Fitting a nanobody to an mRNA interferase

How does a binder grip a surface where small oily patches lie among charged side chains? This site on an mRNA interferase from Hyphomicrobiales offers valine, proline and phenylalanine beside glutamates and arginines, so a nanobody must cover the nonpolar groups while leaving the charges with water or a partner. All structures and binding outcomes here come from computational prediction, not from measurement.

The target sequence is MTRPIGGRPLAAKPGDYCPEAGDVIWIDLDPTLGHEQSGRRPAIVVSPRSYNAVAGLCVICPITSRVRGYPFEAVLPEGASVRGVVLADQPRSISWEKRPIMPAGRAPDALLTEVRERLAALLGIE

The starting nanobody is QVQLVESGGALVQPGGSLRLSCAASGRSISTYEMRWYRQAPGKEREWVAYISKDGKTKLYEDSVKGRFTISRDDARNTVYLQMNSLKPEDTAVYYCAATRIGRYYLAYYWGQGTQVTVSS

Co-folded model of the target and the binder:
């Protein structure tokens, strides 16, 4: 009998990794009918580890190199390991236990703050 | 309220240079991200350059990278776009924009634009 164990990732991930807010990850997204782009995409984790560990989920915002100049894009600083902008108006909940993810370092605290400020504006949080 | 007025647009020959200015009034721009956009006749507006609130992060659209430089002088409440090696494709009305996003704000202001024409 096999069952998920809370707080422990599936064996396909390195060690005991659990996403923390501010982590940058590469994540494989499910194909959606073969017409949309698939493969690994970078993203920033915005939900705290205390939630992520218990739920086996995390909330991410995707990172893209396609810059449109929209105010909800949070610009990555020079020298970041991933180039482009965070799409702070496109949060997604994903299962980090069930999906292949690869940690790719941490965003500067200022970038996480900028992303969360955009999320707060989006959601009307006072 | 922030009011933005662009200036410095002109007719120049290919290969020439121009410096655009975006003078802000009403409030200090020190807490605002600043961007330049451009719109050619019959085309959609496109983003050109970005500078962060503290001026430390700058980003450019690929076609202008290496030729254009954005800068800010918060003491003069002004943002600049230095445009070098100008090409006919750079012909457009150039707009600056100021944005500030926080939990209570989605503040976004535009200027009126300044015409840049690159032709022989």

Residues are numbered sequentially along each chain, without an antibody numbering scheme. Every edit is in the binder, whose variable loops are CDR1, CDR2 and CDR3. Each mutant is made from, and compared with, the best design so far, called the reference.

What happens with Lys58Thr in CDR2 and Tyr108Gln in CDR3, where neither original residue keeps a steady hold on the target? Predicted affinity rises, and this mutant becomes the reference. Thr58 grazes target Glu78, and Gln108 grazes target Pro71. Elsewhere, binder Ile101 trades target Pro71 and Phe72 for Glu117, binder Leu106 picks up Pro71, and binder Lys53 loses its salt bridge to target Glu114. The benefit may be indirect, and this comparison cannot assign it to either edit.

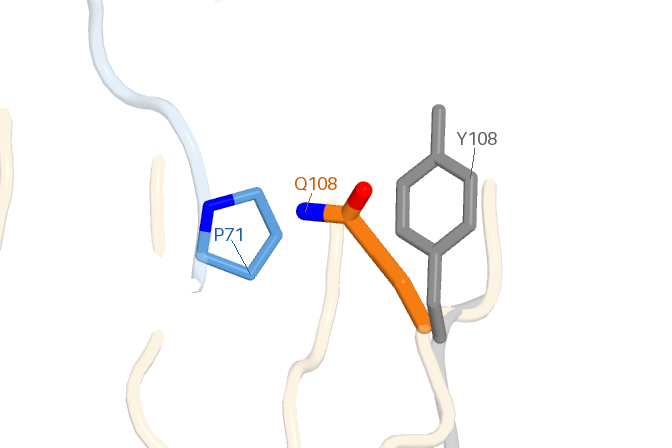
Tyr108Gln is shown by target Pro71, with the old side chain gray, the new one orange and the target blue. Throughout, dashed lines are the polar contacts of just the one model drawn; the text counts only contacts that most of the models share.

Does Leu59Gly matter, given that this CDR2 leucine rests against target Val67 and Val75? The mutant is predicted to bind worse. Glycine keeps only a faint contact with Val75, so the likely cost is lost nonpolar packing, perhaps along with a looser backbone.

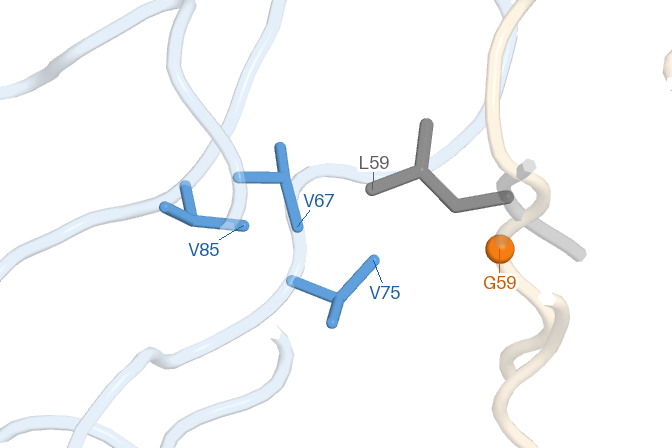
Leu59Gly is shown with target Val67, Val75 and Val85.

What does Leu106Trp do in CDR3, where leucine lies against target Pro71 and Phe72? Predicted affinity is about the same, and leucine stays. Tryptophan covers the same residues, while binder Arg103 gains a backbone hydrogen bond with target Ala121. Leucine seems to supply enough nonpolar surface already.

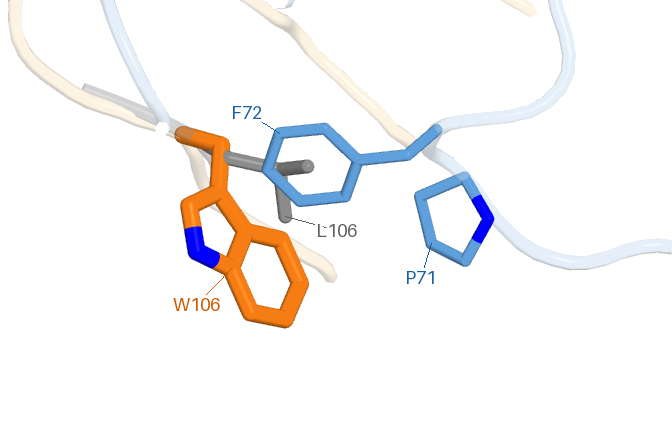
Leu106Trp appears beside target Pro71 and Phe72.

How does Arg35Ala fare together with Thr58His? Arg35, in CDR1, lies against target Gly69 and near the like charge of target Arg118, while Thr58 just reaches target Glu78. Predicted affinity falls sharply, and the mutant cannot be placed reliably on the target. There are thus no new contacts to interpret, and neither edit can be singled out.

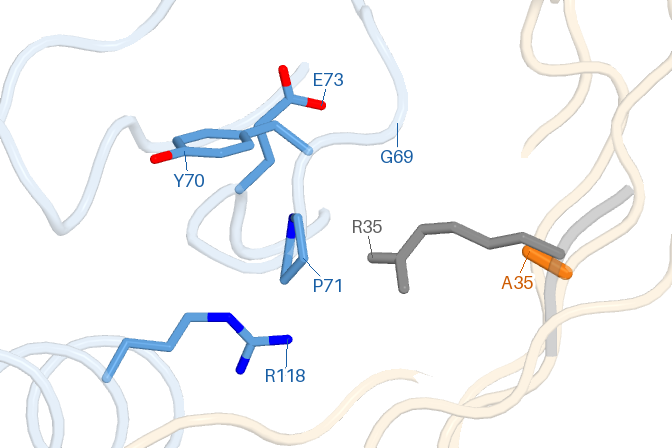
Arg35Ala is shown with target Gly69, Glu73 and Arg118.

What about Arg35Gln, Ile101Asp and Tyr105Leu? Besides the arginine on target Gly69, these replace a CDR3 isoleucine resting on target Glu117 and Arg118 and a tyrosine brushing target Ala121. This mutant comes out far behind in the prediction, with no dependable binding geometry. Aspartate close to Glu117 could be repelled, but any of the edits may contribute.

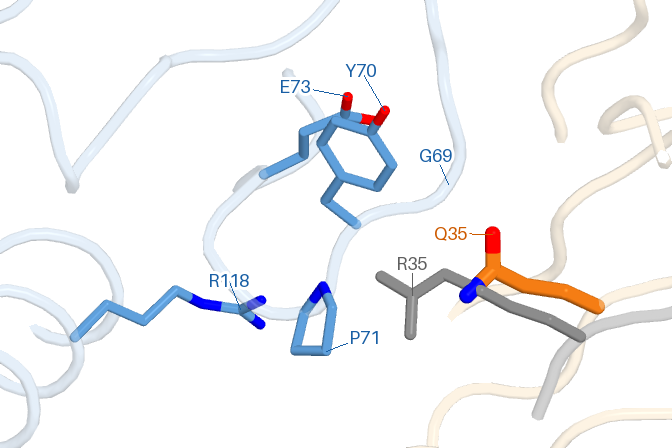
Arg35Gln, one of this mutant's edits, appears with target Gly69, Pro71 and Arg118.

How does Arg35Gln behave alone, removing the positive charge beside target Gly69 and Arg118? Predicted affinity decreases, although glutamine forms a hydrogen bond to the Gly69 backbone. Relieving the apparent repulsion evidently does not make up for losing arginine. The drop is smaller than before, suggesting that Ile101Asp, Tyr105Leu or both added harm.

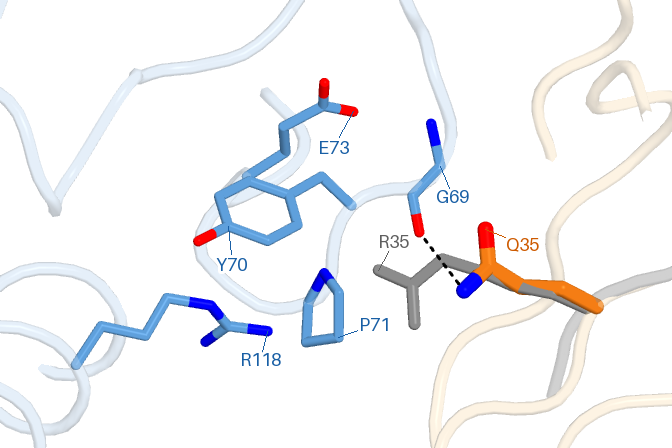
Arg35Gln is shown near target Gly69, Tyr70, Glu73 and Arg118.

What if Arg35Trp puts a broad ring where arginine meets target Gly69? The mutant underperforms in silico, so Arg35 stays. Tryptophan still lies on Gly69, and other contacts appear, including a hydrogen bond from binder Trp47 to the target Val67 backbone and the salt bridge from binder Lys53 to target Glu114. These contacts do not explain the loss. Since every replacement tried removes a positive charge, arginine may suit the wider surroundings, which include target Glu73.

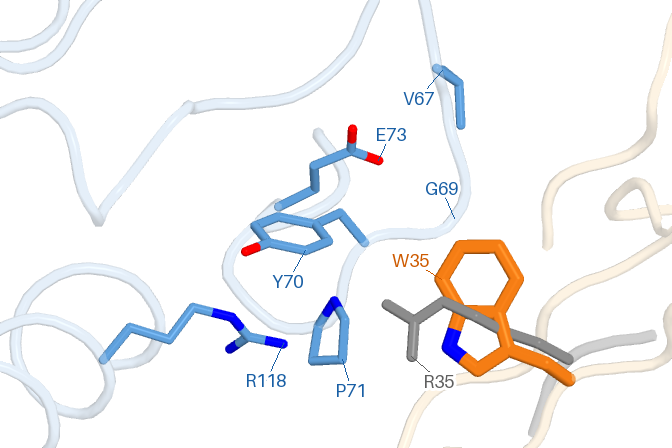
Arg35Trp is shown with target Val67, Gly69, Glu73 and Arg118.

Does Lys56Thr, at a CDR2 position with no lasting target contact, make a difference? Predicted affinity holds about level, and the edit is not kept. Threonine also stays clear of the target, which probably explains the indifference.

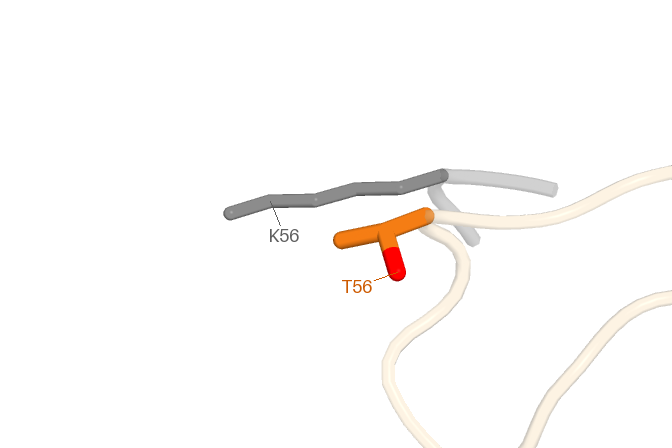
Lys56Thr is shown with no target residue close enough to draw.

What follows when Tyr105Phe removes the hydroxyl from a CDR3 residue that skims target Ala121? The mutant is predicted to bind about as well as the reference, which stands. Phenylalanine makes the same light contact, so the hydroxyl appears dispensable.

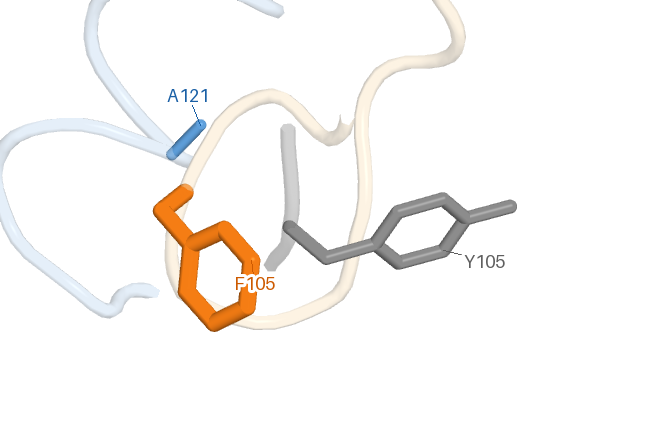
Tyr105Phe appears beside target Ala121.

And Tyr104Ile, which exchanges a ring lying on target Glu126 for a branched side chain? The prediction is roughly a tie, and tyrosine is retained. Isoleucine also rests on Glu126, suggesting that this contact does not need an aromatic ring.

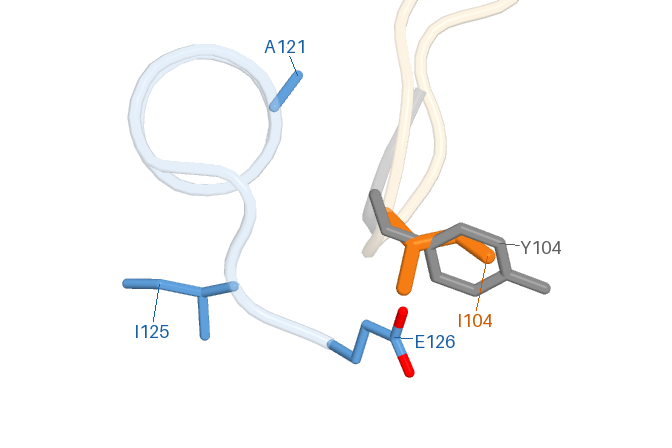
Tyr104Ile is shown with target Ala121, Ile125 and Glu126.

How does the site respond to Tyr50Arg, Tyr104Thr and Tyr105His together? Tyr50 in CDR2 covers target Val75, while the CDR3 tyrosines meet target Glu126 and, lightly, Ala121. Predicted affinity falls steeply, and no trustworthy arrangement of the complex emerges. A charge against nonpolar Val75 is a plausible cause, though it is not tested alone.

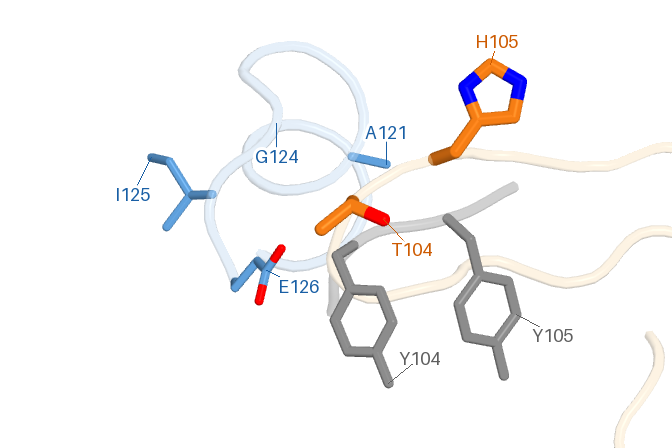
Tyr104Thr and Tyr105His are shown with target Ala121, Gly124, Ile125 and Glu126.

What happens when Thr58Lys restores the starting residue at the edge of target Glu78? Predicted affinity hardly moves, and the reference keeps threonine. Lysine makes a similarly marginal contact. Because this mutant differs from the start only by Tyr108Gln, that edit probably accounts for the first mutant's gain.

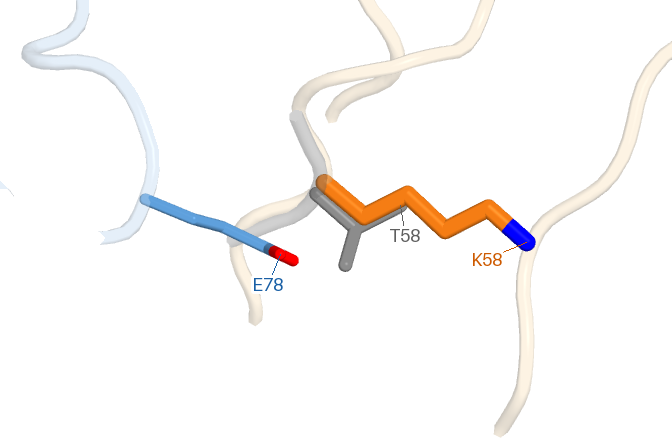
Thr58Lys appears beside target Glu78.

What comes of combining Leu59Ile, Arg103Trp and Tyr104Gly? Leu59 covers target Val67 and Val75, Arg103 in CDR3 lightly touches target Ala120, Ile125 and Glu126, and Tyr104 leans on that same glutamate. The mutant comes out ahead in the prediction and becomes the reference. Ile59 keeps both valines, Trp103 settles on Ala120 and Glu126, and the Gly104 backbone forms a hydrogen bond with the Ile125 backbone. Binder Ile101 also takes over target Pro71 from binder Leu106. Glycine's flexibility may let the loop approach the target's tail, but the edits' shares are unresolved.

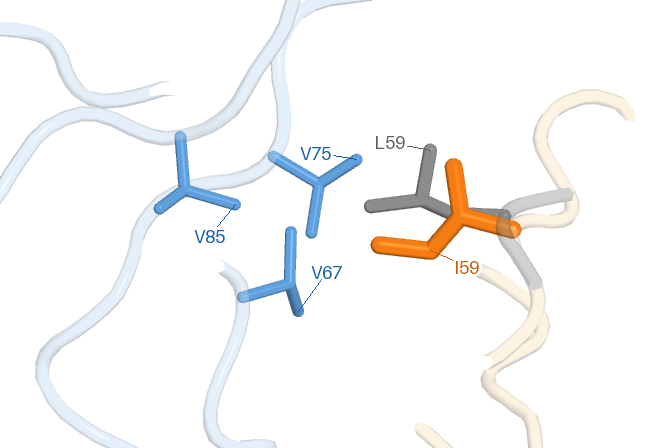
Leu59Ile is shown with target Val67, Val75 and Val85.

Where do Ile59Leu, Gly102Leu and Tyr105Asp lead? Ile59 sits on the target valines, Gly102 grazes target Glu117 and Ala121, and Tyr105 also grazes Ala121. Predicted affinity decreases. The edited positions keep their partners, and binder Trp103 even adds target Arg116 and Glu117, so the contacts offer no clear explanation. A stiffer loop or an extra negative charge near target glutamates might be responsible.

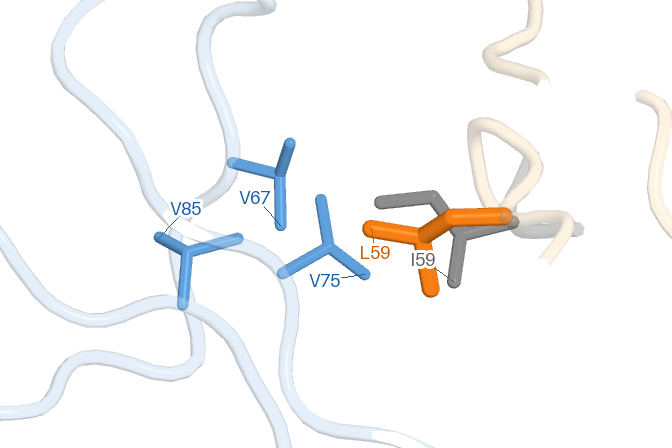
Ile59Leu appears with target Val67, Val75 and Val85.

What is the effect of the aromatic edits Glu33Phe, Gly102Tyr and Gln108Phe? Glu33 in CDR1 forms a salt bridge with target Arg118 while sitting near target Glu114. Gly102 lightly meets target Glu117 and Ala121, as Gln108 does Pro71. The mutant is predicted to bind far worse, and its position on the target is uncertain. Losing the salt bridge, crowding CDR3 or returning a ring to position 108 could each play a part.

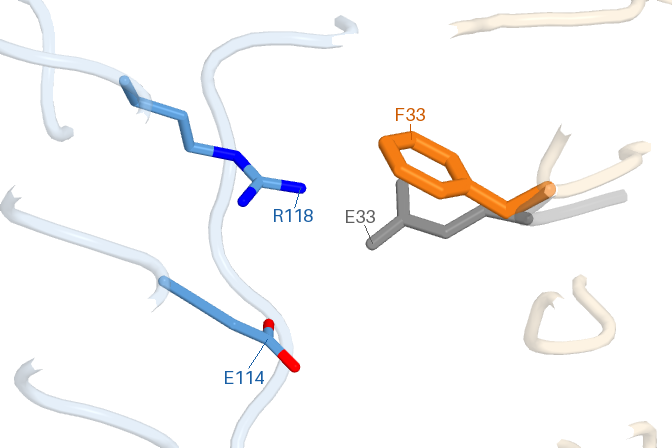
Glu33Phe is shown with target Glu114 and Arg118.

What if Trp103Arg brings arginine back where tryptophan now lies on target Ala120 and Glu126? Predicted affinity increases, making this the reference. Arg103 rests against target Ile125 and Glu126, and its backbone forms a hydrogen bond to target Glu117. Binder Lys53 regains its salt bridge with target Glu114, and binder Ile101 regains target Phe72. A flexible, positive side chain plausibly suits this acidic corner. The earlier gain that included Arg103Trp therefore probably came from Leu59Ile, Tyr104Gly or both.

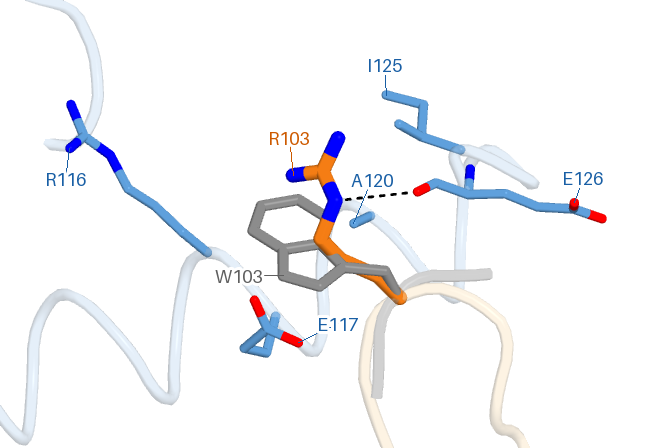
Trp103Arg is shown with target Glu117, Ala120, Ile125 and Glu126.

How do Ile59Val, Ile101Met and Arg103Tyr compare? They alter the contact with the target valines, the isoleucine on target Pro71, Phe72 and Arg118, and the arginine at target Glu117, Ile125 and Glu126. The mutant underperforms in silico by a wide margin. Val59 and Met101 keep the old partners, with methionine adding target Ala121, while Tyr103 lies on target Ala120, Ile125 and Glu126 without the hydrogen bond to Glu117. Losing that bond and the charge may matter, as may a poorer fit at the other positions.

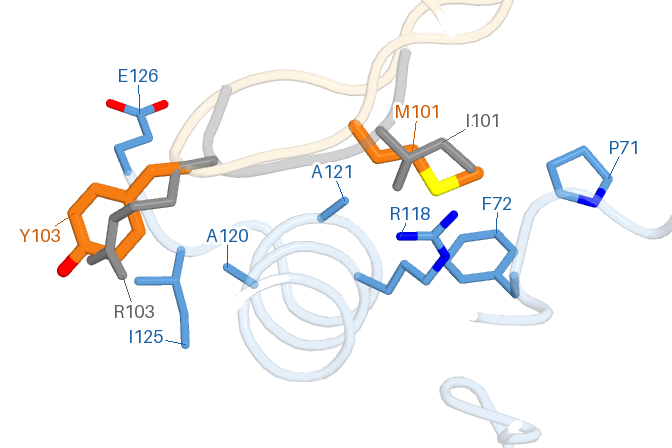
Ile101Met and Arg103Tyr appear with target Pro71, Phe72, Arg118, Ile125 and Glu126.

What do Thr99Val, Leu106Ile and Gln108Thr do in CDR3? Thr99 rests on target Pro71, Leu106 rests on target Phe72, and Gln108 just reaches Pro71. Predicted affinity falls a long way, and the reference stands. Those contacts persist, and Ile106 adds Pro71. However, binder Lys53 and Arg103 lose their bonds to target Glu114 and Glu117, and binder Arg35 swaps packing on target Gly69 for a hydrogen bond to its backbone. All the new side chains branch close to the backbone, which may reshape the loop and shift distant contacts.

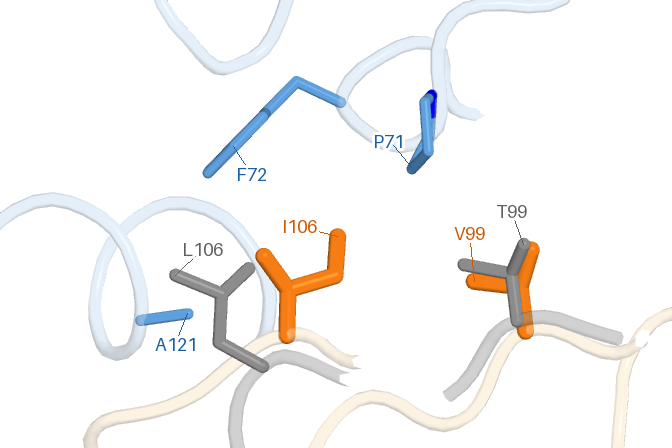
Leu106Ile and Thr99Val are shown with target Pro71, Phe72 and Ala121.

The best design in the series carries Lys58Thr, Leu59Ile, Tyr104Gly and Tyr108Gln. It is predicted to bind far better than the start, and its interface is modelled with confidence.

Its sequence is QVQLVESGGALVQPGGSLRLSCAASGRSISTYEMRWYRQAPGKEREWVAYISKDGKTTIYEDSVKGRFTISRDDARNTVYLQMNSLKPEDTAVYYCAATRIGRGYLAQYWGQGTQVTVSS

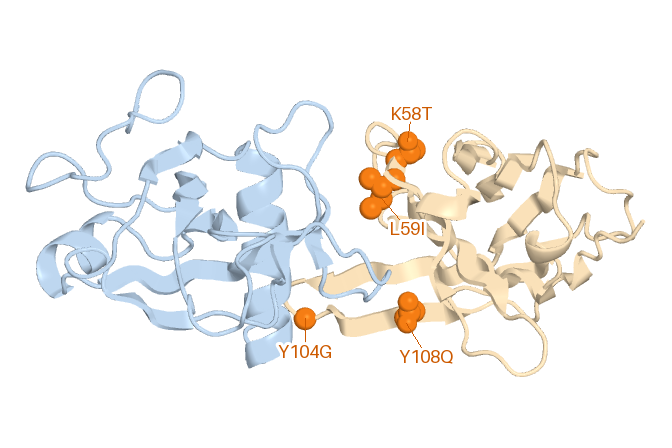
The final complex shows the target in pale blue and the binder in pale orange, with side chains that differ from the start as orange spheres.

What, then, does this target want from a binder? The predictions favor nonpolar cover for its loop and strand: binder Trp47 on target Val67 through Gly69, Tyr50 and Ile59 on target Val75, and Thr99, Ile101 and Leu106 around target Pro71 and Phe72. The favored design surrounds these with polar partners, pairing binder Glu33 with target Arg118, Lys53 with target Glu114, and Tyr37 with the target Gly69 backbone, although none of these pairings is tested alone.

Single edits support arginine at binder positions 35 and 103 and a substantial aliphatic side chain at 59. Glutamine appears preferable to tyrosine at 108, and glycine at 104 accompanies a backbone hydrogen bond to the target's tail. Positions 56 and 58 tolerate lysine or threonine. The predictions argue against replacing Arg35 or stripping position 59 and, less certainly, against charges at 50 or 101, bulk at 102, and several simultaneous changes around target Pro71, even when the local contacts look preserved.